Substitutions in a minibinder against a Chitinophagaceae G-D-S-L family lipolytic protein

The target is a G-D-S-L family lipolytic protein from a Chitinophagaceae bacterium.

Target sequence: MHTIVFFGDSITQQGNSGNGFIAQLRQQLSATDYQLIGAGIGGNKVYDLYLRLERDVLLLEPDTTVILIGINDIWHKEKGIGVDIVKYEQFYRAIIEKLLQHQSKVILCTLTVIGERTNQSNPMDADLEAYSQVVTTLASDYQITCVALRQIFTQYLQIHNTTNAYKGILTTDGVHLNTIGNTLVATALLPLLQQLSN

Starting binder: MEELLEQAREIARRIIKMVPRYRGEDEETRKRYVNETWNEFVKVRKKLAASPDLLIIYKADKIAEQVRAAADEILAPQ

Modelled complex:
Amino acid sequence: MHTIVFFGDSITQQGNSGNGFIAQLRQQLSATDYQLIGAGIGGNKVYDLYLRLERDVLLLEPDTTVILIGINDIWHKEKGIGVDIVKYEQFYRAIIEKLLQHQSKVILCTLTVIGERTNQSNPMDADLEAYSQVVTTLASDYQITCVALRQIFTQYLQIHNTTNAYKGILTTDGVHLNTIGNTLVATALLPLLQQLSN
Amino acid sequence: MEELLEQAREIARRIIKMVPRYRGEDEETRKRYVNETWNEFVKVRKKLAASPDLLIIYKADKIAEQVRAAADEILAPQ
């Protein structure tokens, strides 16, 4: 039995049921070999994950923790309550170190989208690239797996967002994933998770 | 840094307490109060943000969320 905890915000929370990416993964992985636990809380920023890490993740003694966090850190900047990139890296690094100290494997995910337009008119694209680069650098620093969701999402949108729509291709509102967006995440994660039970 | 956290908490408590009073004021008065309070808070927040202690940074940011929520409530359409 390989226990996998998915740690994140509303995207992870909504991924845990229905056509969400965690629910999709449960249908594709053997229930005798894998236990998938959703630990997403809507509105969470990286520092919320840091503070609840022991309660919501470490006590479960996961074999692997999958982290997807940072959308709210960027998105809430327009209200003055976002998290700057230096603090994002500091909290994220602290989370990774604690997980490794507790012998969890760690998989990091780069960020997805805030707005689906393909013509560089989404206001937060620069931050999404920069924060995703922090995630990639952290994965390299600790020699852990990184899933390039940012690249997967933007490449899909380049092909399929033919009307330059802000939402509706992979998301319902520009951020929260629809079924297709959830399927992209599940498809990206599945082969990595299948390798863990071997 | 505890003294700065207490200053931040006092600002949050004050704006929360003042929500009912300012809900009855005109738009310009409400905006002025919110702007003045936010600017006061930002000065304290900048000092707290320099802390090397992640717990201090976390506490400051959670207080900022409280201040923002009260500010939004004061500014909400009547």

All structures and effects described here come from structure prediction, and nothing was measured.

The first variant, p.Arg45Tyr/p.Tyr58Asp/p.Ala64Tyr, is strongly disfavored by the calculation. In the parent sequence (the best binder so far, here the starting one), Arg45 hydrogen-bonds to the backbone of target Gly80, Tyr58 lies against target Tyr47 and Leu51, and Ala64 grazes target Ile81. The variant cannot be placed reliably, and any of the three substitutions could be responsible.

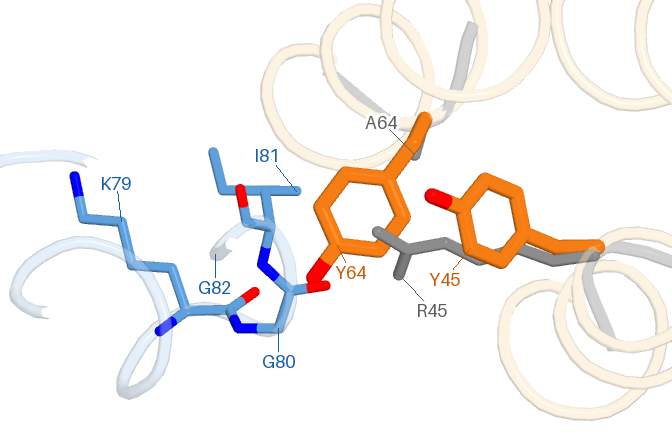
Substitutions p.Arg45Tyr/p.Ala64Tyr overlaid on the parent pose near target Lys79, Gly80 and Ile81, with old side chains gray, new ones orange and target residues blue. Each close-up shows one of several predicted models, with close polar atoms joined by dashes; the discussion ignores those that don't recur across predictions.

On its own, p.Tyr58Asp is predicted to weaken binding greatly, again leaving no dependable pose. A short, charged side chain in the binder's third helix is probably a poor substitute for a ring covering target Tyr47 and Leu51.

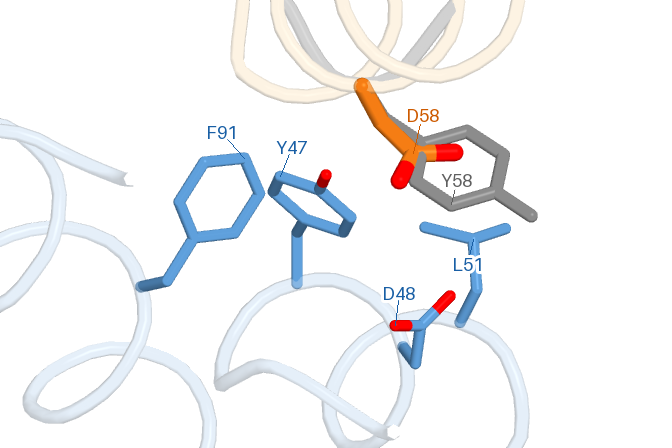
Substitution p.Tyr58Asp overlaid on the parent pose, with target Tyr47, Asp48, Leu51 and Phe91.

The calculation disfavors p.Leu54Gln/p.Asp61Asn/p.Asp72His. The binder docks differently: position 54 leaves target Tyr50 and Phe91, and position 61 moves from target Tyr47 to Lys79. His72 meets target Tyr47, Val83, Lys87 and Phe91, whereas Asp72 only brushed Lys79. These new contacts apparently do not repay what is lost.

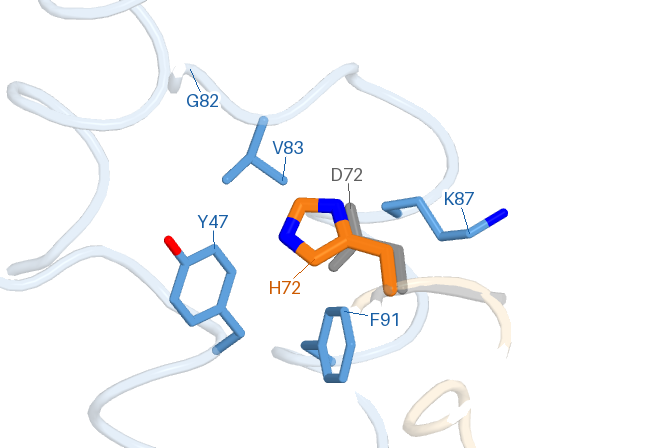
Substitution p.Asp72His near target Tyr47, Val83, Lys87 and Phe91, with the old binder overlaid on the new pose.

Next, p.Ala49Gln is predicted to strengthen binding. This second-helix position keeps its backbone hydrogen bond to target Lys87, and the longer side chain now also rests against that lysine, a plausible source of the gain. The variant becomes the parent sequence.

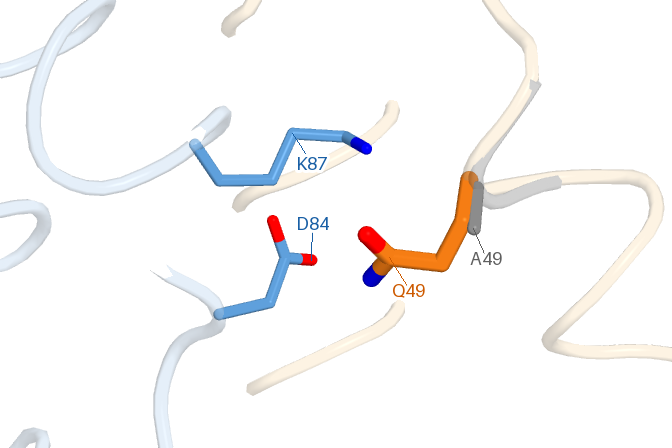
Substitution p.Ala49Gln beside target Asp84 and Lys87.

Variant p.Leu54Glu/p.Asp61Asn/p.Asp72Tyr is disfavored by the calculation. The pose shifts, Glu54 loses the leucine's contacts with target Tyr50, Gln90 and Phe91, and Asn61 leaves target Tyr47. Tyr72 reaches target Tyr47, Val83 and Lys87, replacing the salt bridge that Asp72 makes to target Lys79 in this parent. Once more, a polar residue at 54 and a ring at 72 accompany a different docking.

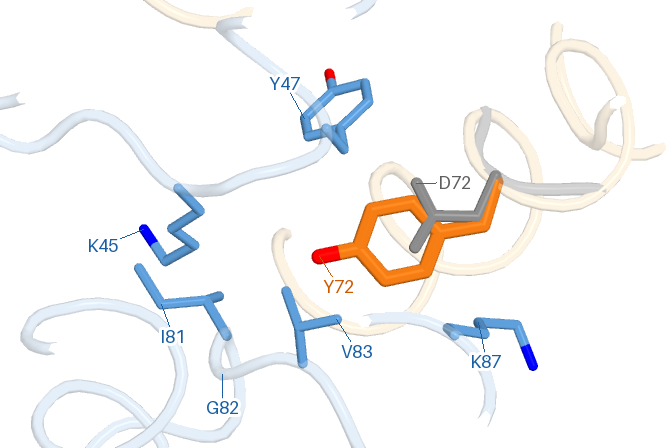
Substitution p.Asp72Tyr near target Tyr47, Val83 and Lys87, with the old binder overlaid on the new pose.

With p.Arg45Asn/p.Asp61Ile/p.Glu65Trp, predicted binding is much weaker. No trustworthy complex emerges. Asparagine may be too short to reach target Gly80, isoleucine adds branching beside target Tyr47, and tryptophan cannot reproduce Glu65's salt bridge to target Lys45. Their separate effects are unresolved.

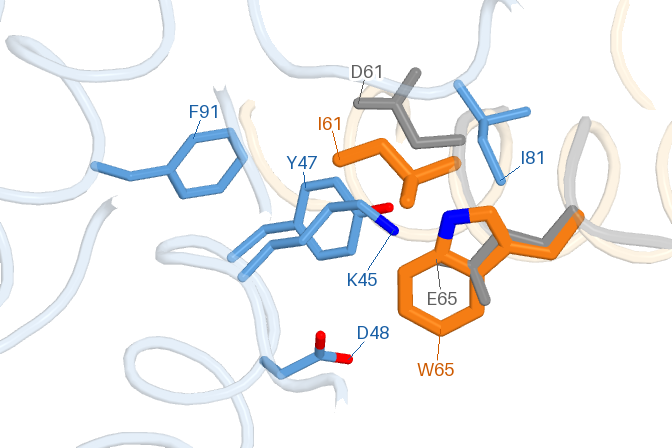
Substitutions p.Glu65Trp/p.Asp61Ile overlaid on the parent pose near target Lys45, Tyr47 and Asp48.

The calculation strongly disfavors p.Asp72Asn. Asparagine has nearly the same shape but lacks the charge for the salt bridge to target Lys79, and the pose becomes uncertain. This parent sequence seems to depend on that ion pair.

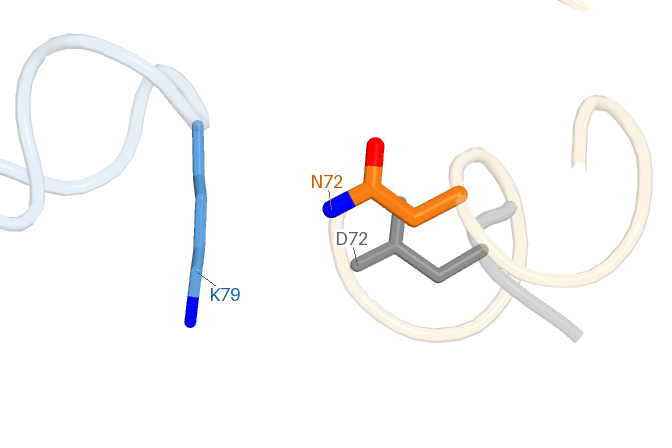
Substitution p.Asp72Asn beside target Lys79.

Substitution p.Gly24Lys leaves predicted binding essentially unchanged. Neither residue at this first-helix position engages the target, and the lysine is not kept.

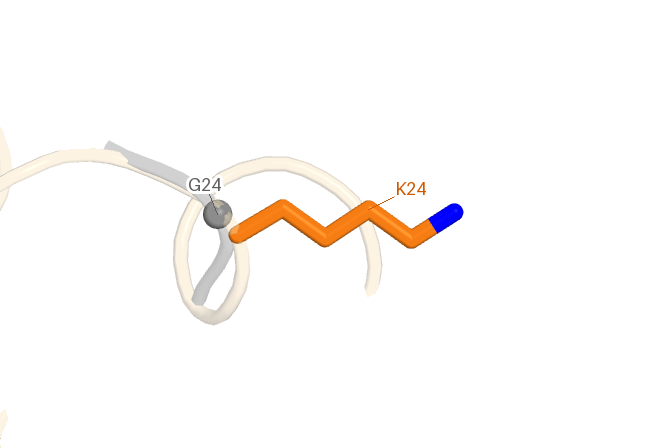
Substitution p.Gly24Lys, with no target residue close enough to draw.

Variant p.Glu10Lys/p.Val42Gln/p.Ile63Val is favored by the calculation and becomes the parent sequence. The positions lie one in each helix, and none has a consistent target contact before or after, so the contacts do not explain the gain.

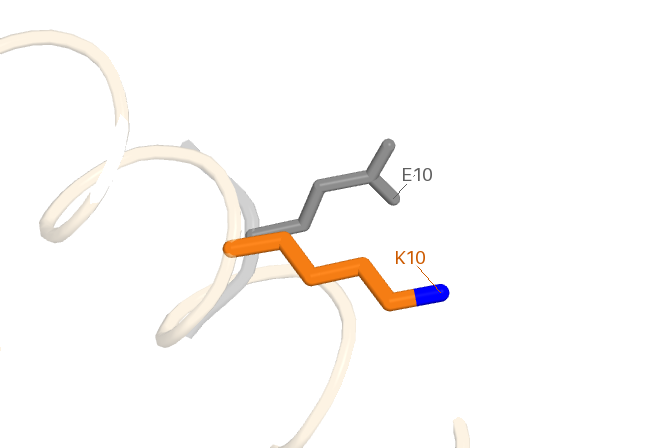
Substitution p.Glu10Lys, with no target residue in range.

For p.Asp61Asn/p.Arg68Tyr/p.Asp72Asn, the calculation is about neutral, and the parent sequence stays. Asn61 still touches target Tyr47, and Tyr68 takes over the arginine's contacts with target Lys79 and Ile81. Asn72 loses the salt bridge, so that ion pair is not always required. Either the accompanying substitutions or the newer parent may compensate.

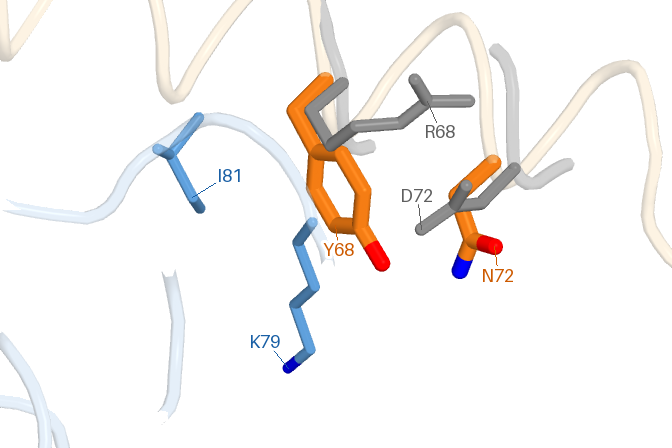
Substitutions p.Arg68Tyr/p.Asp72Asn beside target Lys79 and Ile81.

Substitution p.Glu65Tyr is predicted to weaken binding severely. The glutamate pairs with target Lys45, hydrogen-bonds to target Tyr47 and touches target Ile81, while the tyrosine variant has no reliable placement. Although target Asp48 brings a like charge nearby, this site appears to suit a carboxylate better than a bulky neutral ring.

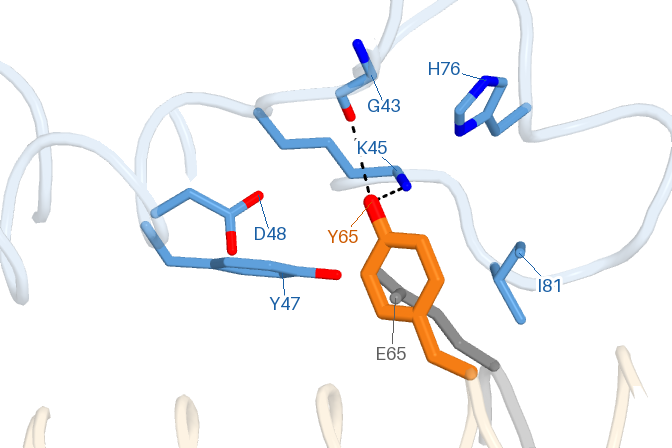
Substitution p.Glu65Tyr among target Lys45, Tyr47, Asp48 and Ile81.

The calculation also strongly disfavors p.Leu54Ile/p.Tyr58Leu/p.Asp61Gln. Ile54 retains target Phe91 but loses Tyr50 and Gln90. Leu58 keeps the tyrosine's partners and adds target Tyr50, Gln61 gains a hydrogen bond to the backbone of target Ile81, and binder Lys62 now touches target Leu51. Extra contacts need not mean a better fit, and side-chain shape may matter here as much as hydrophobicity.

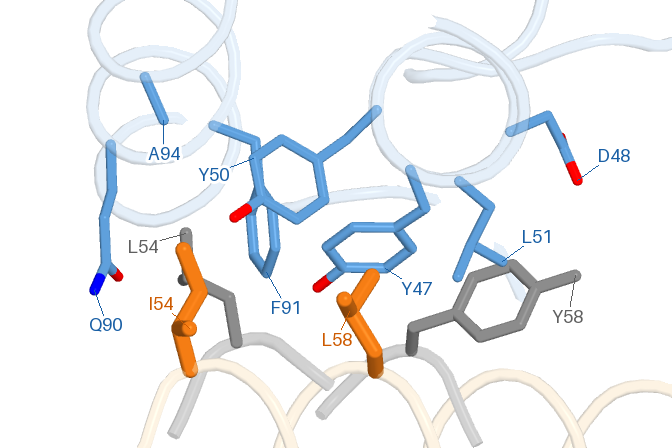
Substitutions p.Tyr58Leu/p.Leu54Ile against target Tyr47, Tyr50, Leu51 and Phe91.

Predicted binding holds about level with p.Gln49Asn/p.Gln66Glu/p.Glu73Leu, which is not carried forward. Asn49 preserves the hydrogen bond to target Lys87, as one would expect for a bond made by the binder's backbone. Positions 66 and 73 remain off the interface.

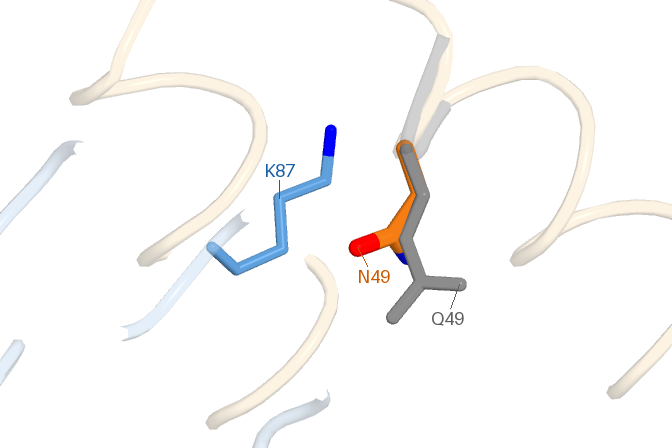
Substitution p.Gln49Asn beside target Lys87.

Substitution p.Arg68Ser is strongly disfavored by the calculation. Serine still touches target Ile81 but no longer reaches Lys79. Since tyrosine kept both contacts in a tolerated variant, size probably matters more here than positive charge.

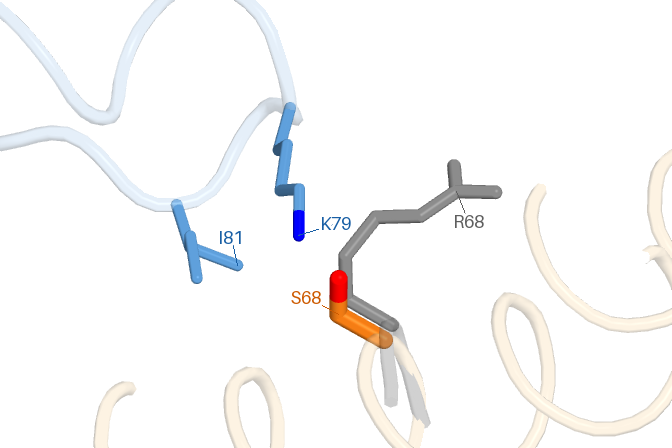
Substitution p.Arg68Ser beside target Lys79 and Ile81.

Variant p.Leu55Arg/p.Ile57Glu/p.Tyr58Met is predicted to weaken binding sharply. Arg55 loses a glancing contact with target Leu51, Glu57 keeps target Lys87 but loses Phe91, and Met58 gives up target Tyr47. Binder Leu54 also leaves target Tyr50. Binder Asp61 gains a salt bridge to target Lys87, and binder Lys62 and Glu65 settle against target Tyr47, but this seems not to offset the eroded hydrophobic patch.

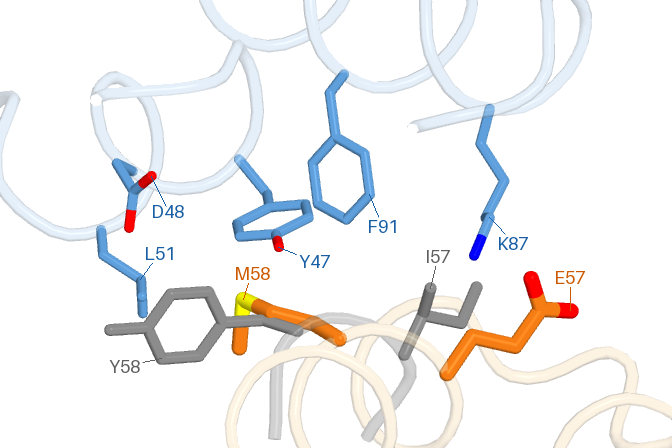
Substitutions p.Tyr58Met/p.Ile57Glu near target Tyr47, Leu51, Lys87 and Phe91.

The calculation comes down heavily against p.Leu54Ala. Leucine fits against target Tyr50, Gln90 and Phe91, and with only a methyl group there the binder has no well-defined pose. This isolates position 54 and suggests that its nonpolar bulk anchors the complex.

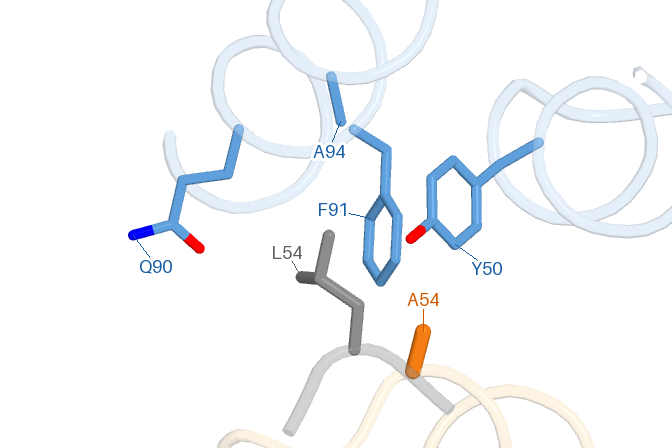
Substitution p.Leu54Ala facing target Tyr50, Gln90, Phe91 and Ala94.

Substitution p.Tyr58Phe is predicted to weaken binding greatly. Phenylalanine stays against target Tyr47 and Leu51 but loses Phe91. Only the hydroxyl is removed, and it has no identified hydrogen bond to the target, so the contacts do not fully explain so large a drop.

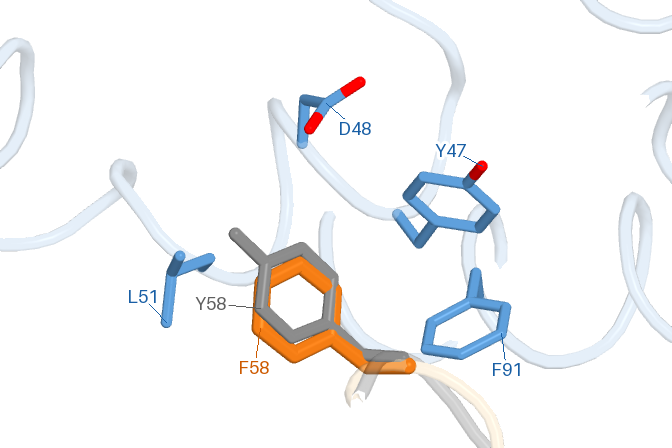
Substitution p.Tyr58Phe among target Tyr47, Asp48, Leu51 and Phe91.

Substitution p.Asp61Ala is favored by the calculation and is kept. Both residues touch target Tyr47. Alanine may help by sparing the cost of partly burying a charge against that ring, and it also suits a helix better than aspartate.

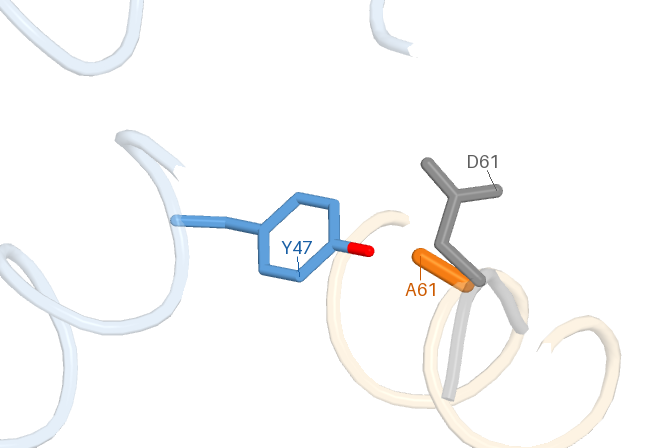
Substitution p.Asp61Ala beside target Tyr47.

The best design overall is p.Glu10Lys/p.Val42Gln/p.Ala49Gln/p.Asp61Ala/p.Ile63Val. The calculation strongly favors it over the start and models its interface with confidence.

Final binder: MEELLEQARKIARRIIKMVPRYRGEDEETRKRYVNETWNEFQKVRKKLQASPDLLIIYKAAKVAEQVRAAADEILAPQ

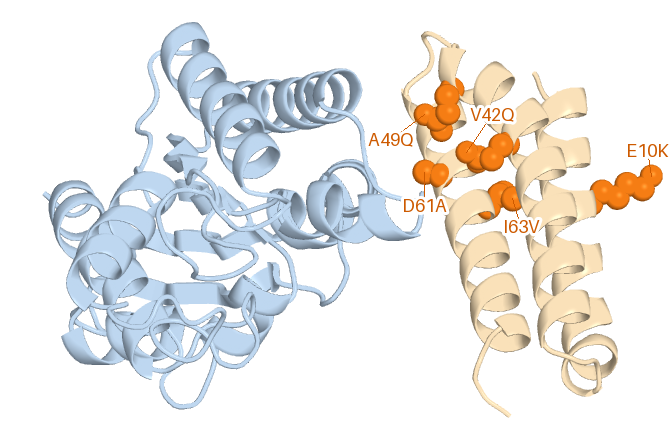
The final complex, with the target pale blue, the binder pale orange and side chains that differ from the start as orange spheres.

Against this target, the predictions favor a binder whose third helix covers target Tyr47, Tyr50, Leu51 and Phe91 with closely fitting, largely nonpolar side chains: leucine at 54, tyrosine specifically at 58 and a small alanine at 61. Around these they favor Glu65 paired with target Lys45, a large residue at 68 spanning target Lys79 and Ile81, and Gln49 against target Lys87. Asp72 opposite target Lys79 is worth keeping, although its importance depends on context.

The modelled interface also uses binder Trp38 and Arg45 at target Gly80, Ile57 against target Lys87 and Phe91, and Lys62 paired with target Asp48, though none was varied alone. The predictions argue against shrinking 54 or 68, replacing Tyr58 even conservatively, or putting an aromatic residue at 65. Less directly, they discourage polar residues at 54 and 57.